# Nanobody edits against a bacterial HicB family protein

Target, a HicB family protein: MKLNLQNVVWKEGRHYVAQCLNVDVASFGNTKKNALENLAEALELYFEDKKSARPVKVSAPTIVTHRFSHA

Starting nanobody (VHH): DVQLVESGGGLVQPGGSLRLSCAASGRTFRNLVMGWFRQAPGKEREFVVAITRRSGTKDAVSLEGRFTISRDNAKNTVYLQINSLRPEDTAVYYCASAPVPRRRGFLQPSGYDYWGQGTLVTVSS

Here is the predicted structure of the unmutated complex.
């Protein structure tokens, strides 16, 4: 079965974090490409272990900025 | 079943350095992430640094890069190099591992399935 998964990658300090939106799997790395490769490896293992897993359908993901002020 | 054993803790002076080791045994081939946590007296266990099987790393930004993780996959061992030690680094240091990292889980103790018993690092002035 072929799955289309939606992943997001971002920088935290000097490291990248990659998150799948459809299942609770994430990874990290020293570059964007490395983080995504590590995420792909984690996803392969996740689905191997959970063959009945049902990814959440995600439609139109959007990044919205909310500026907070706190003391 | 994965077993983790830390070693290398001890008493050091401020400004010194220390290298901790975490030897993993058992069914380790599925451990995609290993990390170091620490717990100071009276505080909760906090994230220090983590490493993936392909040597990707992520550290806690507040630690200013003084903590470096590396791994030797042939020995199933992860190392923590601690430089420029300060009294606030005094803590029990724990090694942890998980097969599949989760979004906020790799930064929190609850995201790890296996833990060592810890090794004490004391930085005294």
């Amino acid at each position: 079965m072929k799955l289309n998964l939606q992943n997001v990658v971002w920088k935290e300090g000097r490291h990248y974090v990659a998150q799948c939106l459809n299942v609770d799997v994430a990874s990290f790395g020293n570059t964007k490409k490395n983080a995504l490769e590590n995420l792909a490896e984690a996803l392969e293992l996740y689905f191997e272990d959970k063959k009945s897993a049902r990814p959440v359908k995600v439609s139109a993901p959007t990044i919205v900025t909310h500026r907070f002020s706190h003391a | 079943d994965v077993q983790l054993v830390e070693s290398g803790g001890g008493l050091v002076q401020p400004g010194g350095s220390l290298r901790l080791s975490c030897a993993a045994s058992g069914r380790t081939f599925r451990n995609l992430v290993m990390g170091w946590f620490r717990q100071a007296p009276g505080k909760e266990r906090e994230f220090v640094v983590a490493i993936t099987r392909r040597s990707g790393t992520k550290d806690a930004v507040s630690l200013e890069g003084r903590f470096t993780i590396s791994r030797d996959n042939a020995k199933n061992t992860v190392y923590l190099q601690i430089n420029s030690l300060r009294p606030e680094d005094t803590a029990v240091y724990y090694c942890a591992s998980a097969p599949v990292p989760r979004r906020r889980g790799f930064l929190q103790p609850s995201g790890y399935d296996y833990w060592g018993q810890g090794t004490l690092v004391t930085v005294s002035s």

The site on the target spanned strands (including W10, E12, H15, V17 and A26 to G29), loops (R14, D24, V25 and N30) and a helical face (N34, N38, E41, A42, L45, Y46 and D49). All structures and binding outcomes here were predicted by computation, and none came from an assay.

Each variant was made from the running best and compared with it, beginning with the starting nanobody, which could not be placed reliably on the target. Numbering is sequential along each chain and follows no antibody scheme. Below, residues belong to the binder unless marked as the target's.

## Variant 1: P to K at 101, F to L at 106

For the variant with P to K at position 101 and F to L at position 106, the predicted strength of binding shrank. Both edits lay in CDR3, where they removed a rigid proline and an aromatic ring. Neither design had a dependable pose, so contacts could not explain the decline.

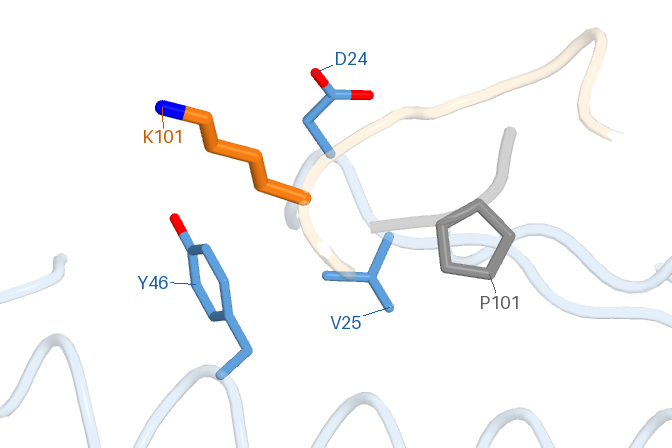
P to K at position 101 near target D24, V25 and Y46, with the old binder laid onto the new pose, the old side chain gray, the new one orange and target residues blue. The close-ups each come from a single predicted structure, whose polar contacts are dashed; the text follows the consensus of the predictions, so the two can differ.

## Variant 2: T to L at 52, R to H at 54, R to N at 102

Modeled here were T to L at position 52, R to H at position 54 and R to N at position 102, and they appeared to impair binding. The set removed a hydroxyl from CDR2 and positive charge from CDR2 and CDR3. The pose remained uncertain, leaving the cause unknown.

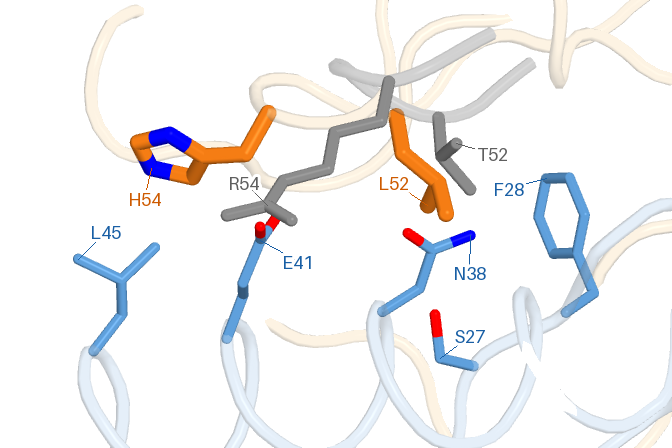
T to L at position 52 and R to H at position 54, with target F28, N38 and E41.

## Variant 3: F to W at 106

For predicted binding, F to W at position 106 was inconsequential. A larger aromatic ring in CDR3 did not by itself settle the nanobody on the target.

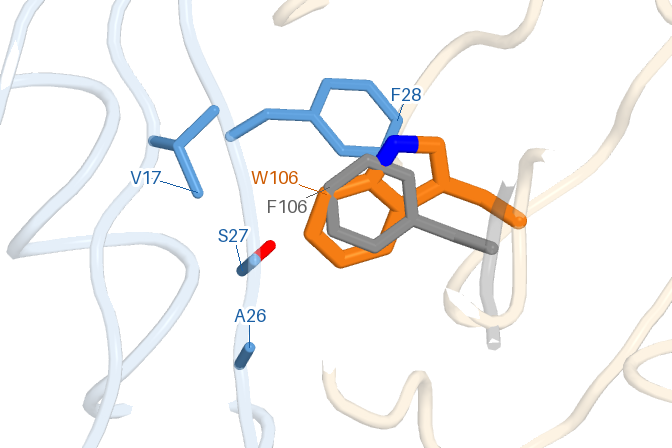
F to W at position 106, with target V17, A26, S27 and F28.

## Variant 4: L to Y at 32, R to I at 103

With L to Y at position 32 and R to I at position 103, computed binding weakened. CDR1 gained bulk and CDR3 lost a charge, but no trustworthy pose showed which mattered. The starting nanobody remained the running best.

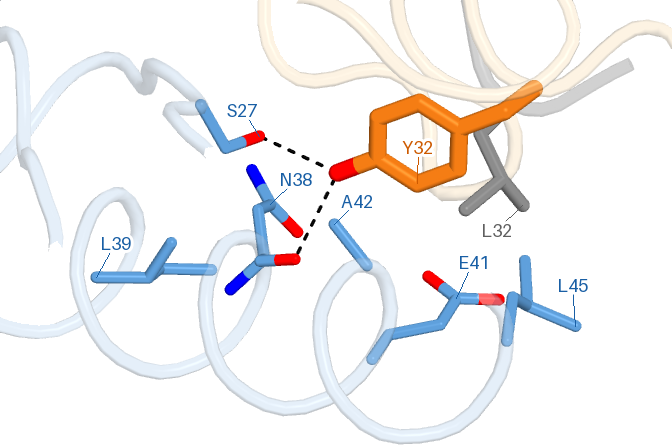
L to Y at position 32, with target N38, E41, A42 and L45.

## Variant 5: K to A at 58, R to Y at 103, F to W at 106

This model combined K to A at position 58, R to Y at position 103 and F to W at position 106, which appeared to enhance predicted binding greatly. It became the running best, and a well-defined pose emerged.

In CDR2, A58 rested against target H15 and F28. In CDR3, Y103 lay against target W10, E12 and V17 and hydrogen-bonded to that glutamate, while W106 covered target V17, A26, S27 and F28. Aromatic rings and a small alanine plausibly suited this partly hydrophobic strand surface better than long charged side chains. No single edit could take the credit, although W106 alone had been insufficient.

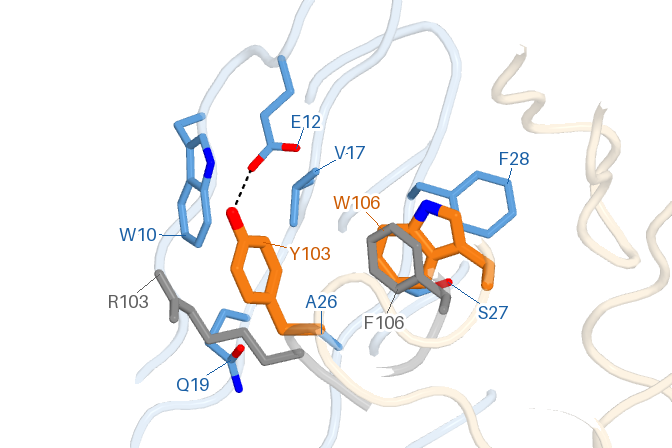
R to Y at position 103 and F to W at position 106, with target W10, E12, V17 and F28.

## Variant 6: W to Y at 106

For modeled binding, W to Y at position 106 was harmful. Tyrosine still met target F28 and added a hydrogen bond to target H15, but gave up target V17, A26 and S27. CDR2 also lost backbone hydrogen bonds to target N30 and N34, and contact with target E37. The broader tryptophan ring probably filled this patch better, and it was retained.

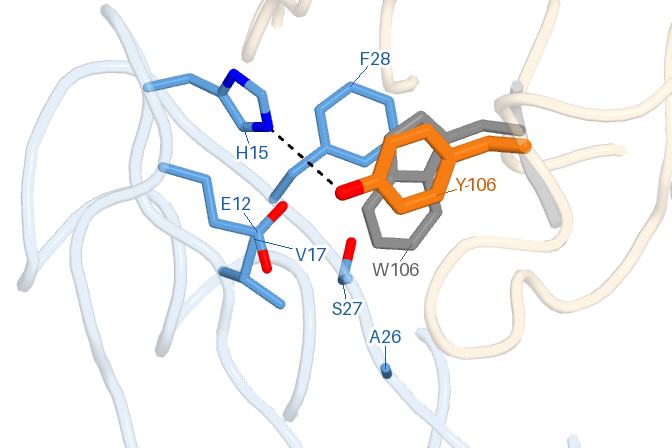
W to Y at position 106, with target H15, V17, A26 and F28.

## Variant 7: N to T at 31, V to I at 100

For the variant with N to T at position 31 and V to I at position 100, predicted binding grew stronger, and both edits were carried forward. Position 31 in CDR1 had no stable contact before or after. In CDR3, I100 touched target V25, L45 and Y46 just as valine had, while elsewhere R54 left target E37. The extra carbon may have filled that hydrophobic patch more fully, but the edits were not tested separately.

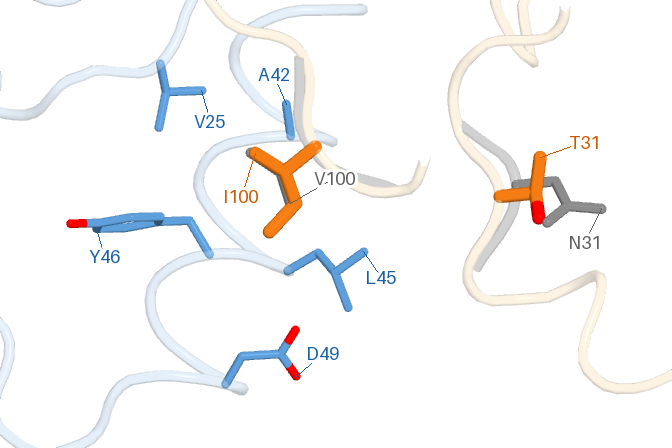
V to I at position 100 and N to T at position 31, with target V25, L45, Y46 and D49.

## Variant 8: T to A at 57, R to Y at 104

Modeled together, T to A at position 57 and R to Y at position 104 appeared to impair binding. A57 in CDR2 kept the backbone hydrogen bond to target N30 but lacked the hydroxyl that had also bonded there. In CDR3, the salt bridge from R104 to target E12 gave way to a glancing tyrosine contact. Either polar loss could have outweighed the new contact between P101 and target A42.

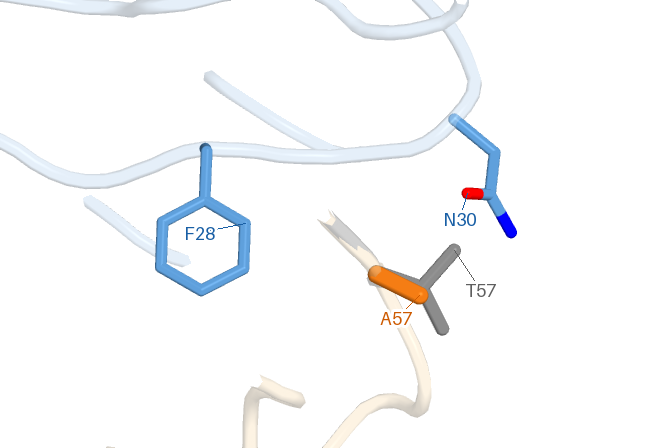
T to A at position 57, with target F28 and N30.

## Variant 9: G to N at 56, R to N at 102

For expected binding, G to N at position 56 with R to N at position 102 made little difference, and neither was kept. Where glycine had only skimmed the surface, N56 in CDR2 lay against target G29, N30 and N34, hydrogen-bonding to target N34 and the target N30 backbone. N102 stayed against target D24, and Y103 added contacts with target Q19 and D24.

However, T52 lost its hydrogen bond to target N38, R53 lost packing against target E41, and the R54 salt bridge moved from target E41 to E37. Gains and losses may have cancelled.

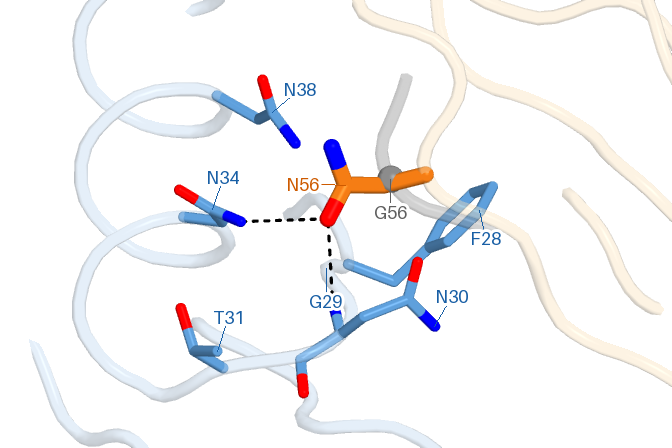
G to N at position 56, with target G29, N30 and N34.

## Variant 10: R to Y at 53

With R to Y at position 53, the predicted strength of binding persisted, and the running best was unchanged. The CDR2 arginine had lain against target E41 in a salt bridge, whereas tyrosine merely grazed target N38 and E41. A50 left target F28, and T57 lost its side-chain bond to target N30. New contacts of F29, the R54 backbone and P101, with target L45, N38 and A42 respectively, perhaps compensated.

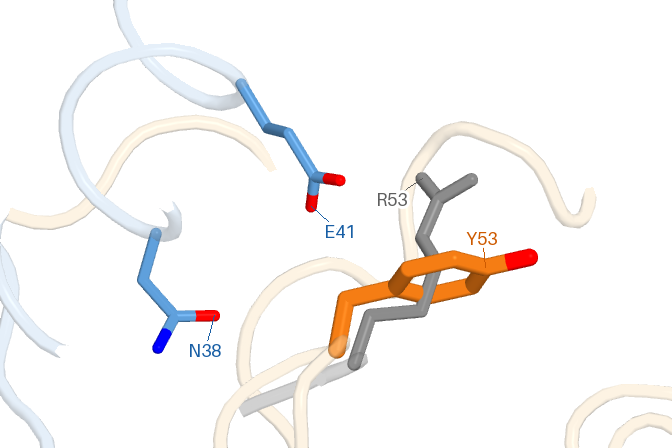
R to Y at position 53, with target N38 and E41.

## Variant 11: V to F at 33, R to E at 54, R to K at 102

The model with V to F at position 33, R to E at position 54 and R to K at position 102 appeared to bind less well. Position 33 in CDR1 still touched target F28, and K102 added a salt bridge to its existing neighbor, target D24. E54 lost both the backbone hydrogen bond to target N34 and the salt bridge to target E41. Repulsion from target E37 and E41 was a plausible cause, though this edit was not isolated.

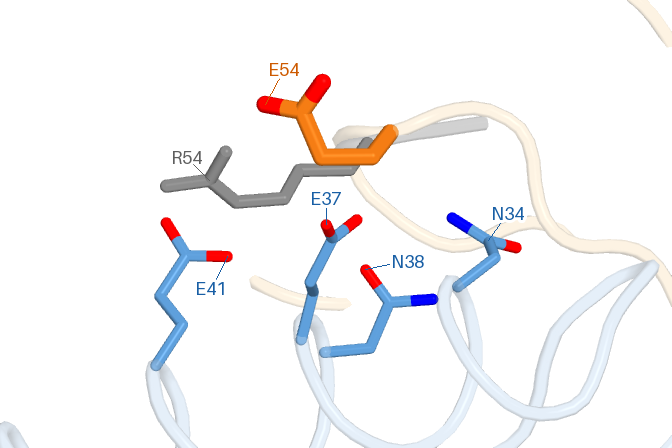
R to E at position 54, with target N34, E37, N38 and E41.

## Variant 12: T to S at 52, G to S at 56

For computed binding, T to S at position 52 with G to S at position 56 was detrimental. S52 stayed against target F28 but lost threonine's packing and hydrogen bond with target N38. S56 bonded to that asparagine instead and pressed against target G29, while R53, P101 and Y103 lost packing with target E41, A26 and E12, respectively. Threonine's methyl group or glycine's flexibility may have helped seat CDR2.

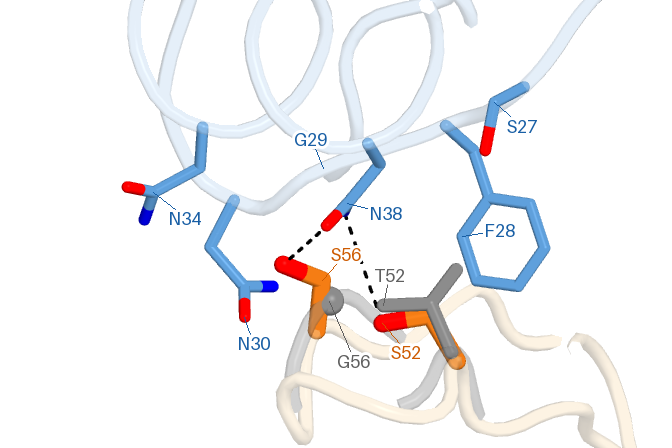
G to S at position 56 and T to S at position 52, with target F28, G29 and N38.

## Variant 13: R to G at 54

For the variant with R to G at position 54, the predicted strength of binding grew, making it the running best. Glycine gave up the salt bridge to target E41 but kept the backbone hydrogen bond to target N34, and P101 gained contact with target A42. The backbone therefore seemed to matter more here than the charge, and glycine may have let CDR2 fit the target helix with less strain.

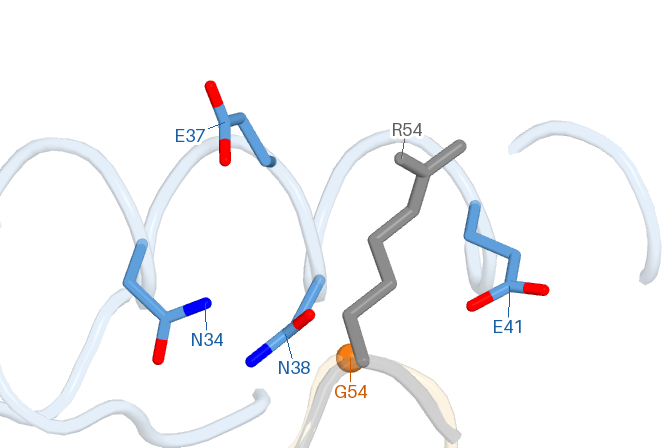
R to G at position 54, with target N34, E37, N38 and E41.

## Variant 14: L to F at 32, W to Y at 106

Modeled in this case were L to F at position 32 and W to Y at position 106, and they appeared to impair binding severely. The nanobody could no longer be placed reliably. L32 had fitted against target E41, A42 and L45 on the helix, and W106 against the strands. Y106 had already been unfavorable alone, and a bulkier ring at position 32 may have compounded the damage.

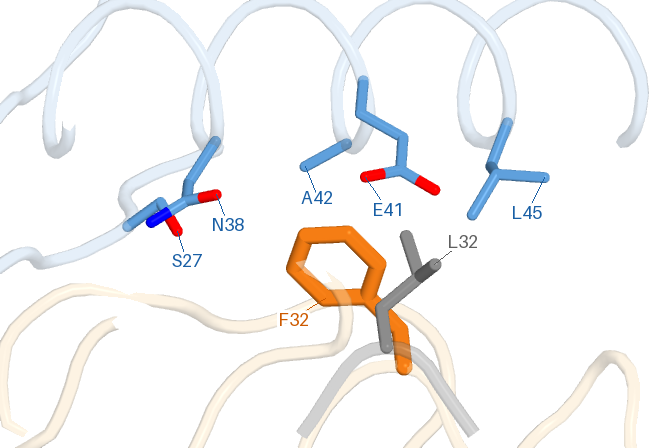
L to F at position 32, with target E41, A42 and L45.

## Variant 15: A to I at 98, Q to E at 108

For predicted binding, A to I at position 98 with Q to E at position 108 was beneficial, and both were carried forward. Neither CDR3 position made lasting contact with the target before or after, and A50 lost contact with target F28, so the contacts did not explain the gain. An indirect effect on loop shape or charge was possible.

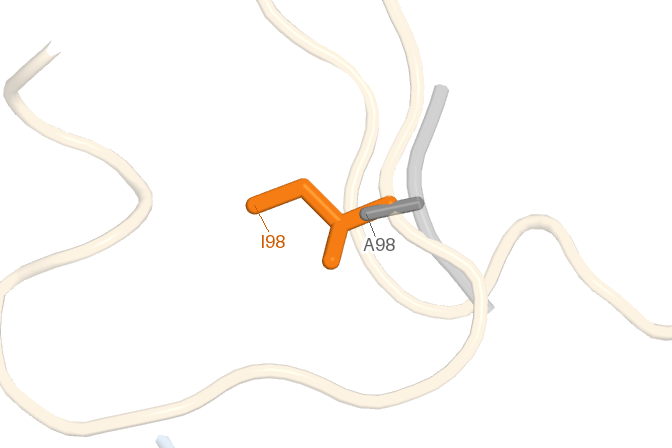
A to I at position 98, with no target residue near enough to draw.

## Variant 16: L to P at 107

With L to P at position 107, the computed strength of binding shrank sharply. Neither residue engaged the target consistently, although F29 lost contact with target L45. Proline restricts the backbone and lacks an amide hydrogen, so it may have distorted CDR3 beside W106.

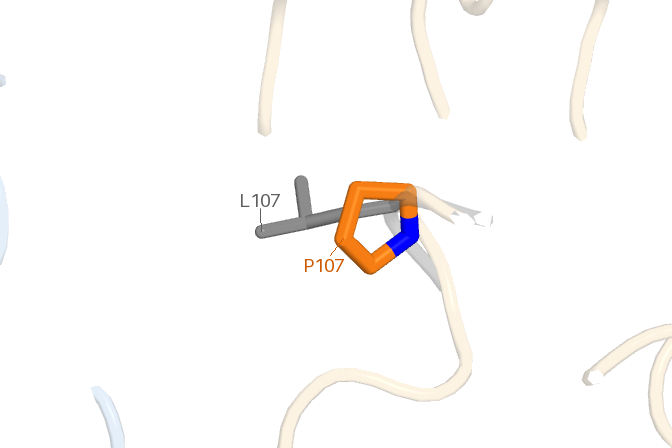
L to P at position 107, with no target residue near enough to draw.

## Variant 17: G to K at 54, G to M at 56, Y to I at 103

When modeled, G to K at position 54, G to M at position 56 and Y to I at position 103 appeared to impair binding greatly. K54 lost the backbone hydrogen bond to target N34. M56 pressed against target G29, N30 and N34, while T52 and S55 lost hydrogen bonds to target N38 and N30, and F29 left target L45. I103 touched target W10 and Q19 but lacked tyrosine's contacts with target E12 and V17. Crowding in CDR2 and loss of the tyrosine could both have contributed.

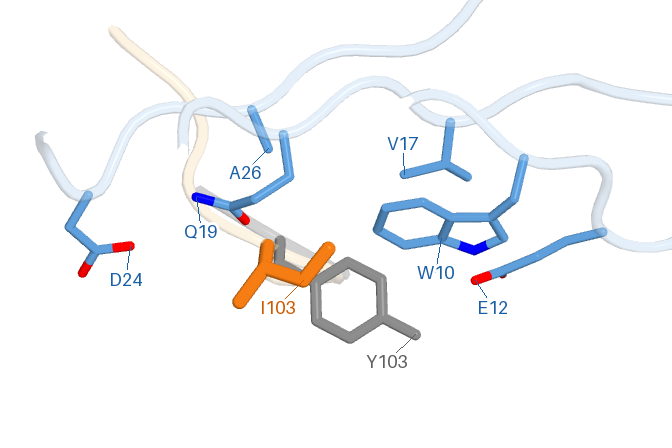
Y to I at position 103, with target W10, E12, V17 and Q19.

## The overall best design

Variant 15 was the overall best: DVQLVESGGGLVQPGGSLRLSCAASGRTFRTLVMGWFRQAPGKEREFVVAITRGSGTADAVSLEGRFTISRDNAKNTVYLQINSLRPEDTAVYYCASIPIPRYRGWLEPSGYDYWGQGTLVTVSS

It carried T31, G54, A58, I98, I100, Y103, W106 and E108. It had a well-defined modeled interface and was predicted to bind far better than the starting nanobody.

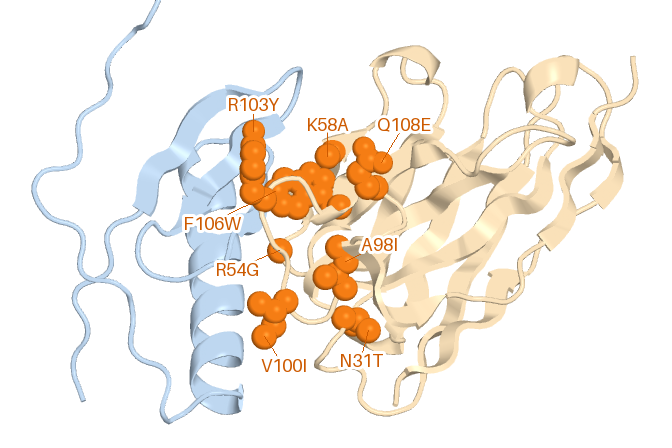
The whole final complex, with the target pale blue, the binder pale orange and side chains that differ from the start as orange spheres.

## What this target wanted from a binder

The predictions favored large CDR3 aromatics on the target's strands: tryptophan at 106 over target V17 and A26 to F28, and tyrosine at 103 against target W10 and E12, with a small A58 beside target H15 and F28. On the helical side they favored aliphatic L32 and I100 around target L45, alongside F29. P101 joined these regions, pairing its backbone with that of target A26 and touching target A42.

In CDR2, the favored pattern was compact, with glycine at 54 and 56, threonine at 52 and 57, and hydrogen bonds to target N30, N34 and N38. Salt bridges linked R30, R53, D59, R102 and R104 to target D49, E41, R14, D24 and E12, respectively, although R53 could become tyrosine at little predicted cost. I98 and E108 were favored as a pair without steady target contact.

The predictions argued most directly against tyrosine at 106 and proline at 107. From combined edits only, they also disfavored aromatics at 32, glutamate at 54, isoleucine at 103, long side chains at both 54 and 56, and loss of the polar contacts at 52, 57 and 104.